Interviewer: Which surface of the target does this nanobody cover?

Designer: The target is a Rad60/SUMO-like domain-containing protein from Pseudovibrio. The binder covers a patch of strands and loops, along with the nearby C-terminal tail, where hydrophobic and charged side chains mingle. Every structure and binding outcome here is a computer prediction, not a measurement.

Interviewer: The target sequence is: MLHFENYDKLYDPSMLSVIRDGIVIFSDSTSLSSWLSKKWNISSSKKQQYNDGSVDDEIKMESIKKPNVRMNIMYRSNRTISFSRPPTTIEAAYMFCDQLRKDFPELNGKLIFVNEYGEIVRFPFDCSDDELCRRIGLDGEFHDHDLMQEMGLE

The starting binder is: QVQLVESGGGLVQAGGSLRLSCAASGFNFRGAMMHWYRQAPGKEREWVAAIFVGLGLDHYADSVKGRFTISRDNAKNTVYLQMNSLKPEDTAVYYCNVRKYDRSRGRVAYWGQGTQVTVSS

This is the structural model for those sequences.
């Protein structure tokens, strides 16, 4: 059982993004909303769709299983998910990320986390729940200098 | 050494616009997460917006979403905050900030000196 008080707080901002151009997470807001509705009650969605087919969507939602767990996300340009605090907690971010890794194994190796310090890690798919929480919190030790160089950022 | 220099503040009427600039030097700009904060008199410093410079990933506080846009110019090592539809409650000193990991010091933060924005009703 996870004890979320044992992890660092979710930094503001925390962002999940594709590692390079040409990768998308969801091709449209309907597939994102349908997928979220499997485990989340969506209380609002503010969409903008662009002529190139890309979508921005600001979503507020609460967990069906744990209604006191709420999150706000901004899905941007089919490629980036930002977690807004308040109310998004490490528990909410974990539940979202666990749903994502289980339902979209084809995104393995294609996603990164970035926090308010510019610290970056690959989003882990094949890891324990504890490791997922530590990487979402970016417990300092996971900052990936080699990834920075690979992406031309260092 | 790390330097952050804000400019572009001033007096503006409600509903107006201003563009703030933060000229940066002394660190790896492309790999940085750059922030804007603000502080009104008698209040705690409040986070406003952030950008991960190299990828252009931007994020905003709820109070400014839709009105403010953070951007950068890599050639000039400069971050901008475009502020539209300004309200009296946006009155504050606006600070540029960079947060970095330093191998010898760990997580560190550097601040600019601030630029005053005053929005009259």

Numbering is sequential along each chain, with no antibody scheme. Would R30→I/R99→K/Y101→R/S104→D bind better or worse than the start?

Designer: Better, by prediction, so all four substitutions carry forward. In CDR3, R101 forms a salt bridge with target E119, which Y101 only grazes. K99 still lies against target E116 and Y117 but loses arginine's bridge to E116, and position 104 makes no lasting contact either way. In CDR1, I30 settles against target L153. The new charge pair and hydrophobic contact plausibly help, though neither is isolated.

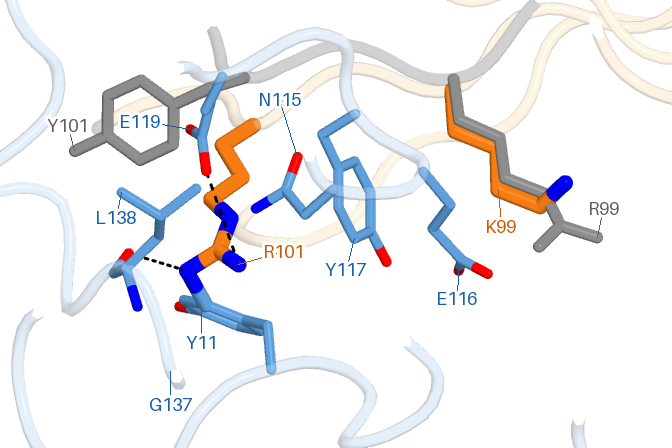
Y101→R and R99→K near target E116, Y117 and E119, with old side chains gray, new ones orange and target residues blue. In every panel, a dashed line is a polar contact in that particular model; the text goes by what most predictions agree on, which may be fewer bonds.

Interviewer: Does G31→Q/G56→A/L57→Q/D58→E improve the fit?

Designer: No, predicted binding worsens. Q31 reaches target M148 and the L153 backbone, and Q57 trades target V18 for T80. But A56 loses a backbone hydrogen bond to target R79, while E58 keeps only the bridge to target R76, dropping a backbone bond there and the R79 bridge. A loosened CDR2 may be the cost.

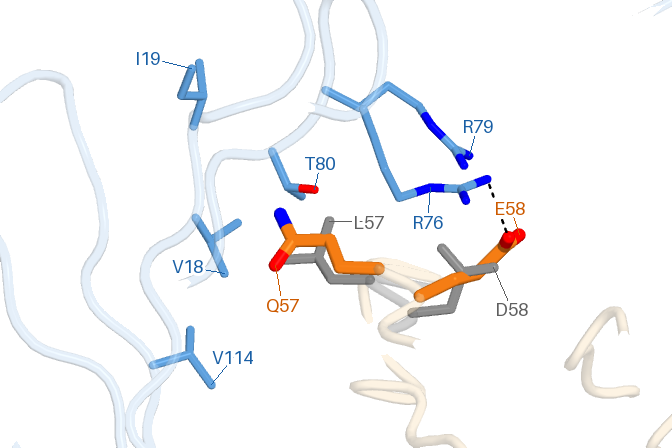
L57→Q and D58→E near target V18, R76, R79 and T80.

Interviewer: Is M33→F positive, negative or null for affinity?

Designer: Null, most likely, in the model. This CDR1 residue keeps target V114 and E116 and exchanges L16 for P13, M15 and N115. The ring's broader contact brings no evident benefit, so methionine stays.

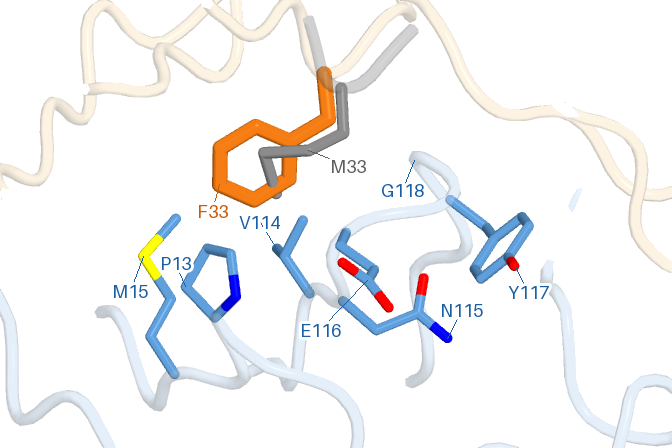
M33→F among target P13, M15, V114 and E116.

Interviewer: Does I30→L/K99→P leave binding intact?

Designer: Yes, predicted binding is essentially untouched, and the pair is not kept. L30 covers target L153 as isoleucine does. P99 loses target E116 but retains Y117, which binder M33 now also meets, perhaps compensating.

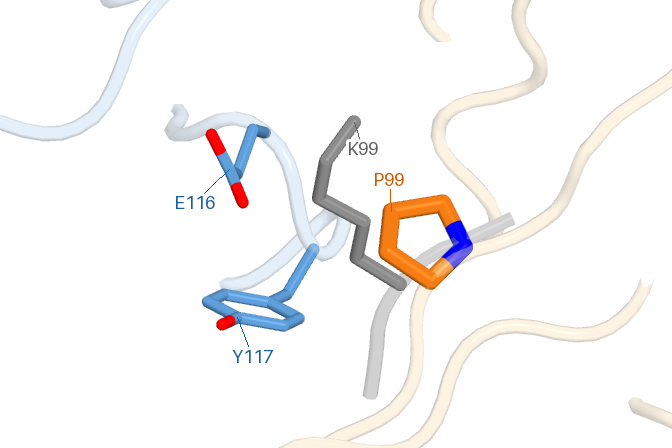
K99→P beside target E116 and Y117.

Interviewer: Would F52→M/L57→F bind better or worse than the best design so far?

Designer: Neither; it is predicted to be about the same, and is set aside. In CDR2, M52 holds target V114 and G118 but loses I120 and L153. F57 leaves target V18 for M15, S17 and T80, so a loss and a gain may cancel.

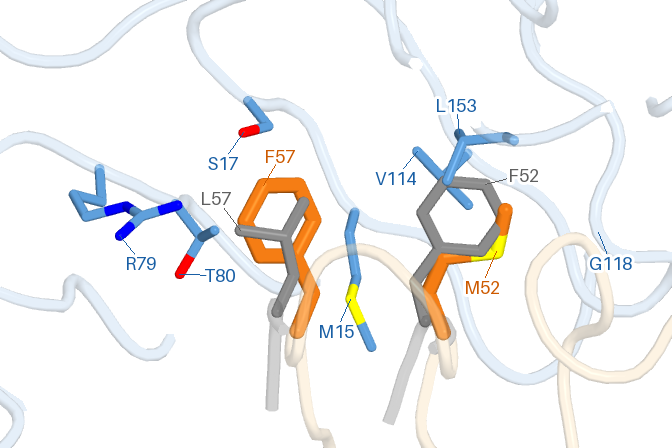
F52→M and L57→F near target M15, S17, T80 and V114.

Interviewer: Does M33→S/F52→L/G54→R/K99→I improve complementarity?

Designer: No, predicted binding worsens greatly. The binder cannot be placed reliably, so there are no new contacts to interpret. The original M33, F52 and K99 all rest on the target stretch from V114 to G118, and changing them together may remove too much support. R54 could also contribute.

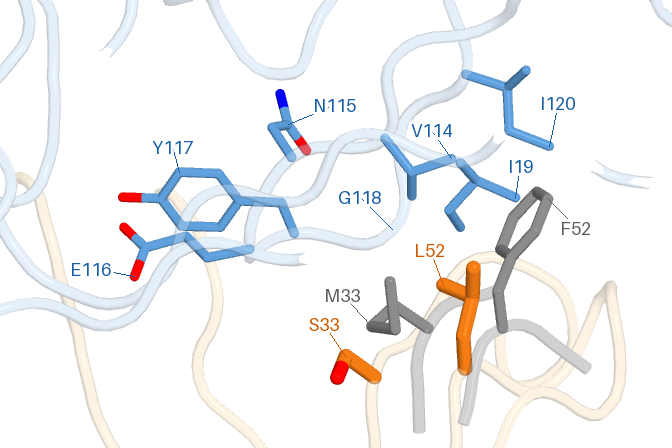
M33→S and F52→L with target V114, E116, G118 and I120.

Interviewer: How would you rate G31→D for affinity?

Designer: Negative, most likely, by prediction. Glycine skims target G118, M148 and L153, whereas aspartate presses against M148. Binder N28 and I30 lose their hold on target L153, and binder M33 loses target V114, suggesting that the added side chain shifts CDR1.

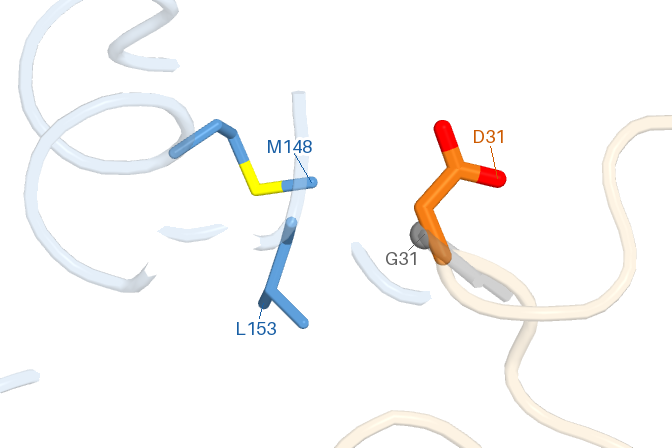
G31→D beside target M148 and L153.

Interviewer: Does binding survive L57→I?

Designer: Yes, it is computed to be about the same, and leucine stays. The side chain moves from target V18 to I19 and T80. Along with the phenylalanine variant, this suggests some latitude among hydrophobic residues here.

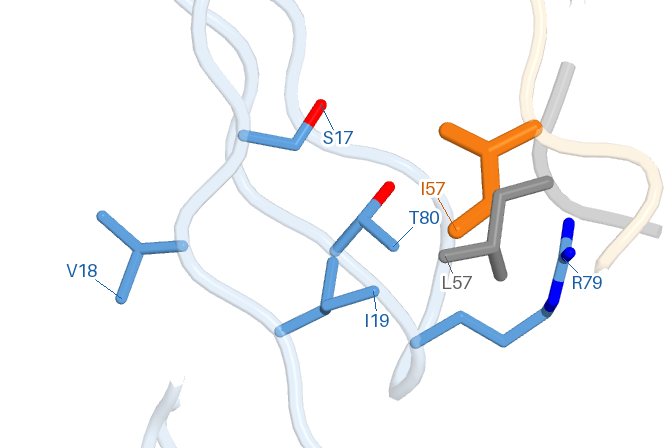
L57→I near target V18, I19 and T80.

Interviewer: Would G56→Q bind better or worse?

Designer: Neither, in the model, so glycine remains. Both residues hydrogen-bond to target R79 through the backbone, which may explain why the added side chain matters little.

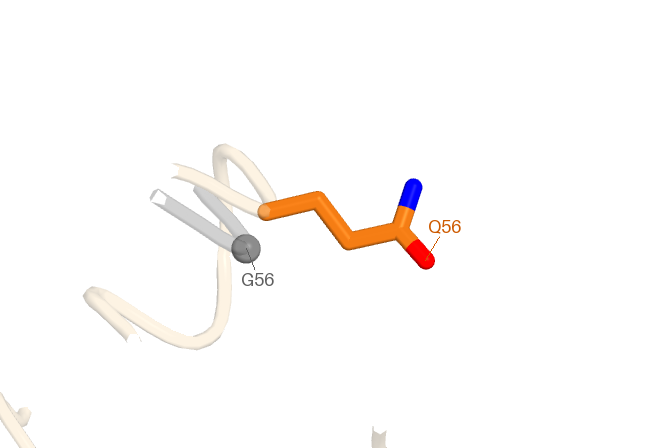
G56→Q, with no target residue close enough to be drawn.

Interviewer: Does G54→D/R107→Y make a better interface?

Designer: No, predicted binding is far worse. D54 in CDR2 presses on target L153, which glycine only brushes. In CDR3, Y107 keeps target Y117 but loses arginine's contact with Y11 and its hydrogen bond to the L10 backbone. Binder K99 also loses target E116. This variant cannot apportion the blame.

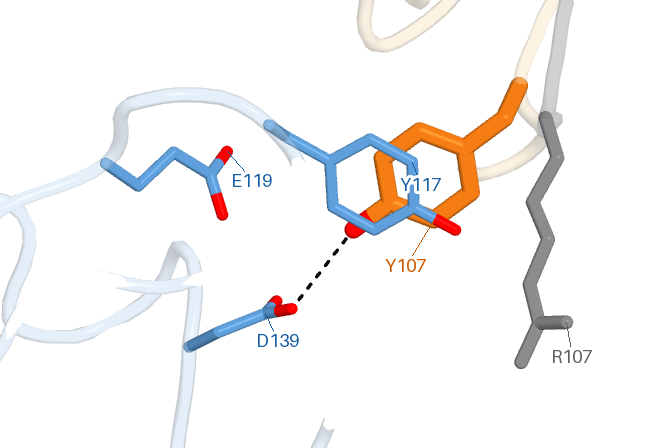
R107→Y near target Y117, E119 and D139.

Interviewer: Is G31→R/F52→L/G56→P/D58→Y positive, negative or null?

Designer: Strongly negative for expected affinity. R31 lies against target M148 and L153, but L52 retains only target V114. P56 loses the backbone bond to target R79, and Y58 gives up the bridges to target R76 and R79. Losing both packing and charge pairing in CDR2 is a likely explanation.

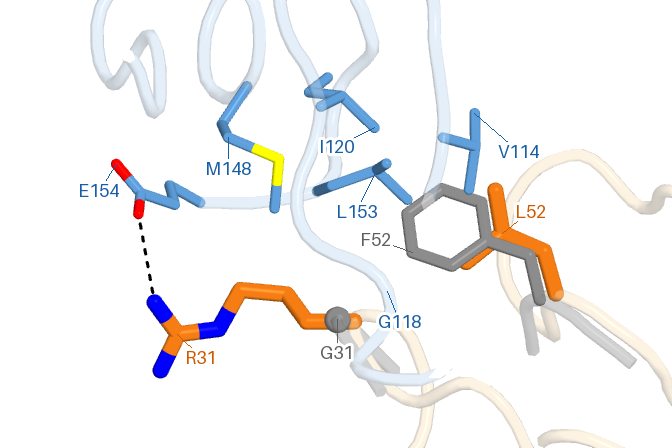
F52→L and G31→R near target V114, I120, M148 and L153.

Interviewer: Does V108→L/A109→D leave binding intact?

Designer: Yes, and it improves predicted binding, making this the best design so far. Neither CDR3 position holds a lasting target contact before or after. Framework Y60 newly meets target Y50, but the contacts don't really explain the gain.

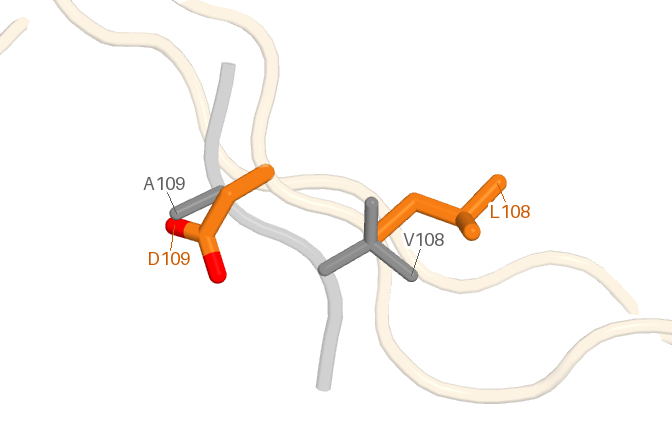
V108→L and A109→D, with no target residue close enough to be drawn.

Interviewer: Would G54→W bind better or worse than that design?

Designer: Worse, by prediction. Tryptophan covers target M151 and L153, where glycine hardly reaches. Meanwhile binder L55 loses both, and binder F52 loses L153. The large ring seems to displace its neighbours.

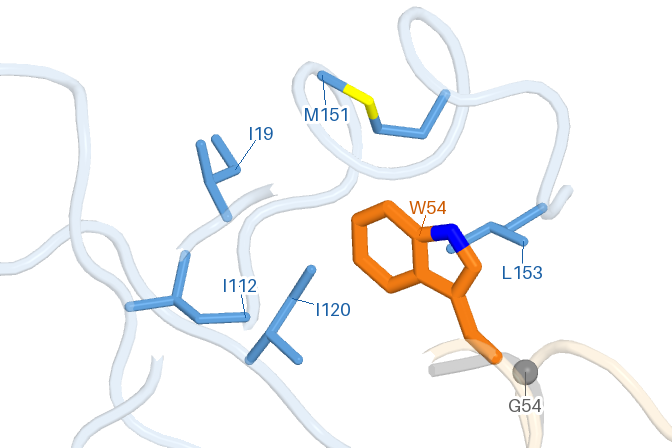
G54→W near target I120, M151 and L153.

Interviewer: Does K100→F improve the fit?

Designer: Yes, modelled binding improves, and the substitution carries forward. Lysine and phenylalanine both merely graze target Y117. However, binder M33 gains target Y117 and G118, and binder R101 gains target H143. The effect may be indirect, through the shape of CDR3.

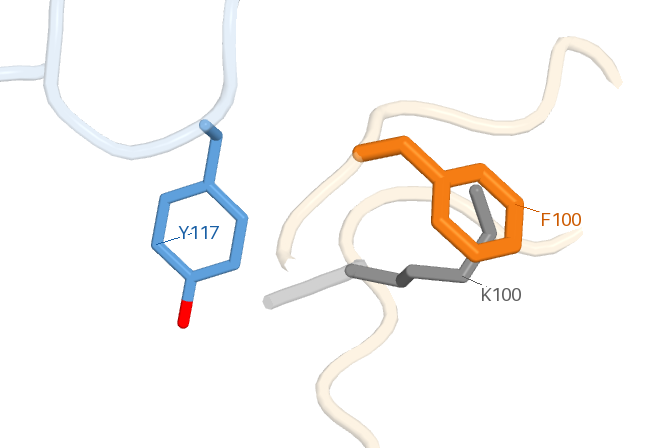
K100→F beside target Y117.

Interviewer: How does G54→D alone rate for affinity?

Designer: Strongly negative, the model says. Aspartate moves against target L153 while binder L55 loses it, and framework Y60 and K65 lose target Y50 and Q48 respectively. A carboxylate is probably costly to strip of water beside a leucine. This substitution could also account for the earlier drop with R107→Y.

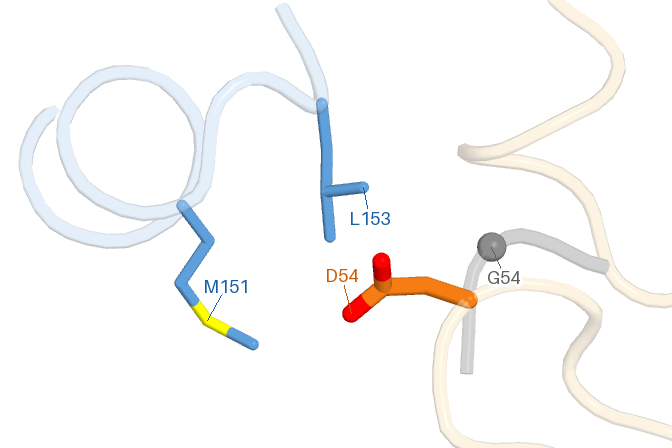
G54→D beside target M151 and L153.

Interviewer: Does G54→E leave binding intact?

Designer: No, it severely impairs predicted binding. Glutamate also meets target L153, with the same losses as aspartate, so extra length is no remedy. I infer that position 54 has little room for a side chain, especially a charged one.

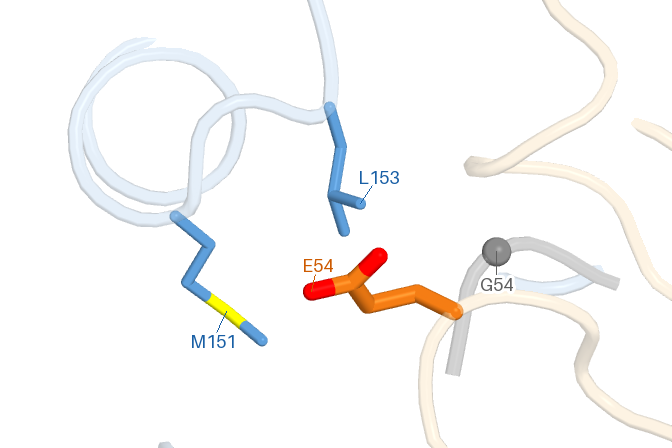
G54→E beside target M151 and L153.

Interviewer: Which design comes out best overall?

Designer: The one carrying R30→I/R99→K/K100→F/Y101→R/S104→D/V108→L/A109→D. It is predicted to bind far better than the start, with a confidently modelled interface.

Its sequence is: QVQLVESGGGLVQAGGSLRLSCAASGFNFIGAMMHWYRQAPGKEREWVAAIFVGLGLDHYADSVKGRFTISRDNAKNTVYLQMNSLKPEDTAVYYCNVKFRDRDRGRLDYWGQGTQVTVSS

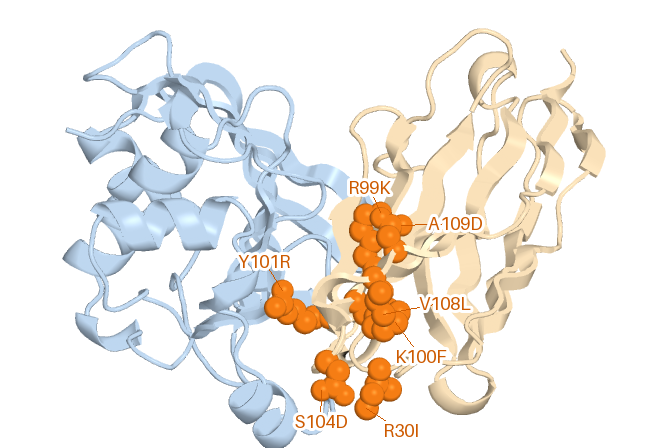
The final complex, with the target pale blue, the binder pale orange and side chains that differ from the start as orange spheres.

Interviewer: What does this target want from a binder?

Designer: The predictions favor a hydrophobic centre with matched charges around it. Binder I30, F52 and L55 gather on target L153, with F52 also covering V114 and I120, while binder M33 and K99 lie on target E116 and Y117. Binder N28 and H35 hydrogen-bond to the target backbone.

Around that centre, they favor aspartate at binder 58 facing target R76, a CDR2 backbone free to bond with target R79, and arginines in CDR3: R101 and R107 pair with target E119, and R103 with target E154. F100 and the L108/D109 pair are favored too, despite little direct contact. There appears to be some freedom among hydrophobic residues at binder 30, 33 and 57.

They favor keeping glycine at binder 31 and especially 54, where bulk hurts and acids hurt more. Shrinking F52 to leucine or replacing D58 also looks risky, though those substitutions appear only in combinations. Avoid side chains that win a contact of their own by pushing neighbouring residues off the target.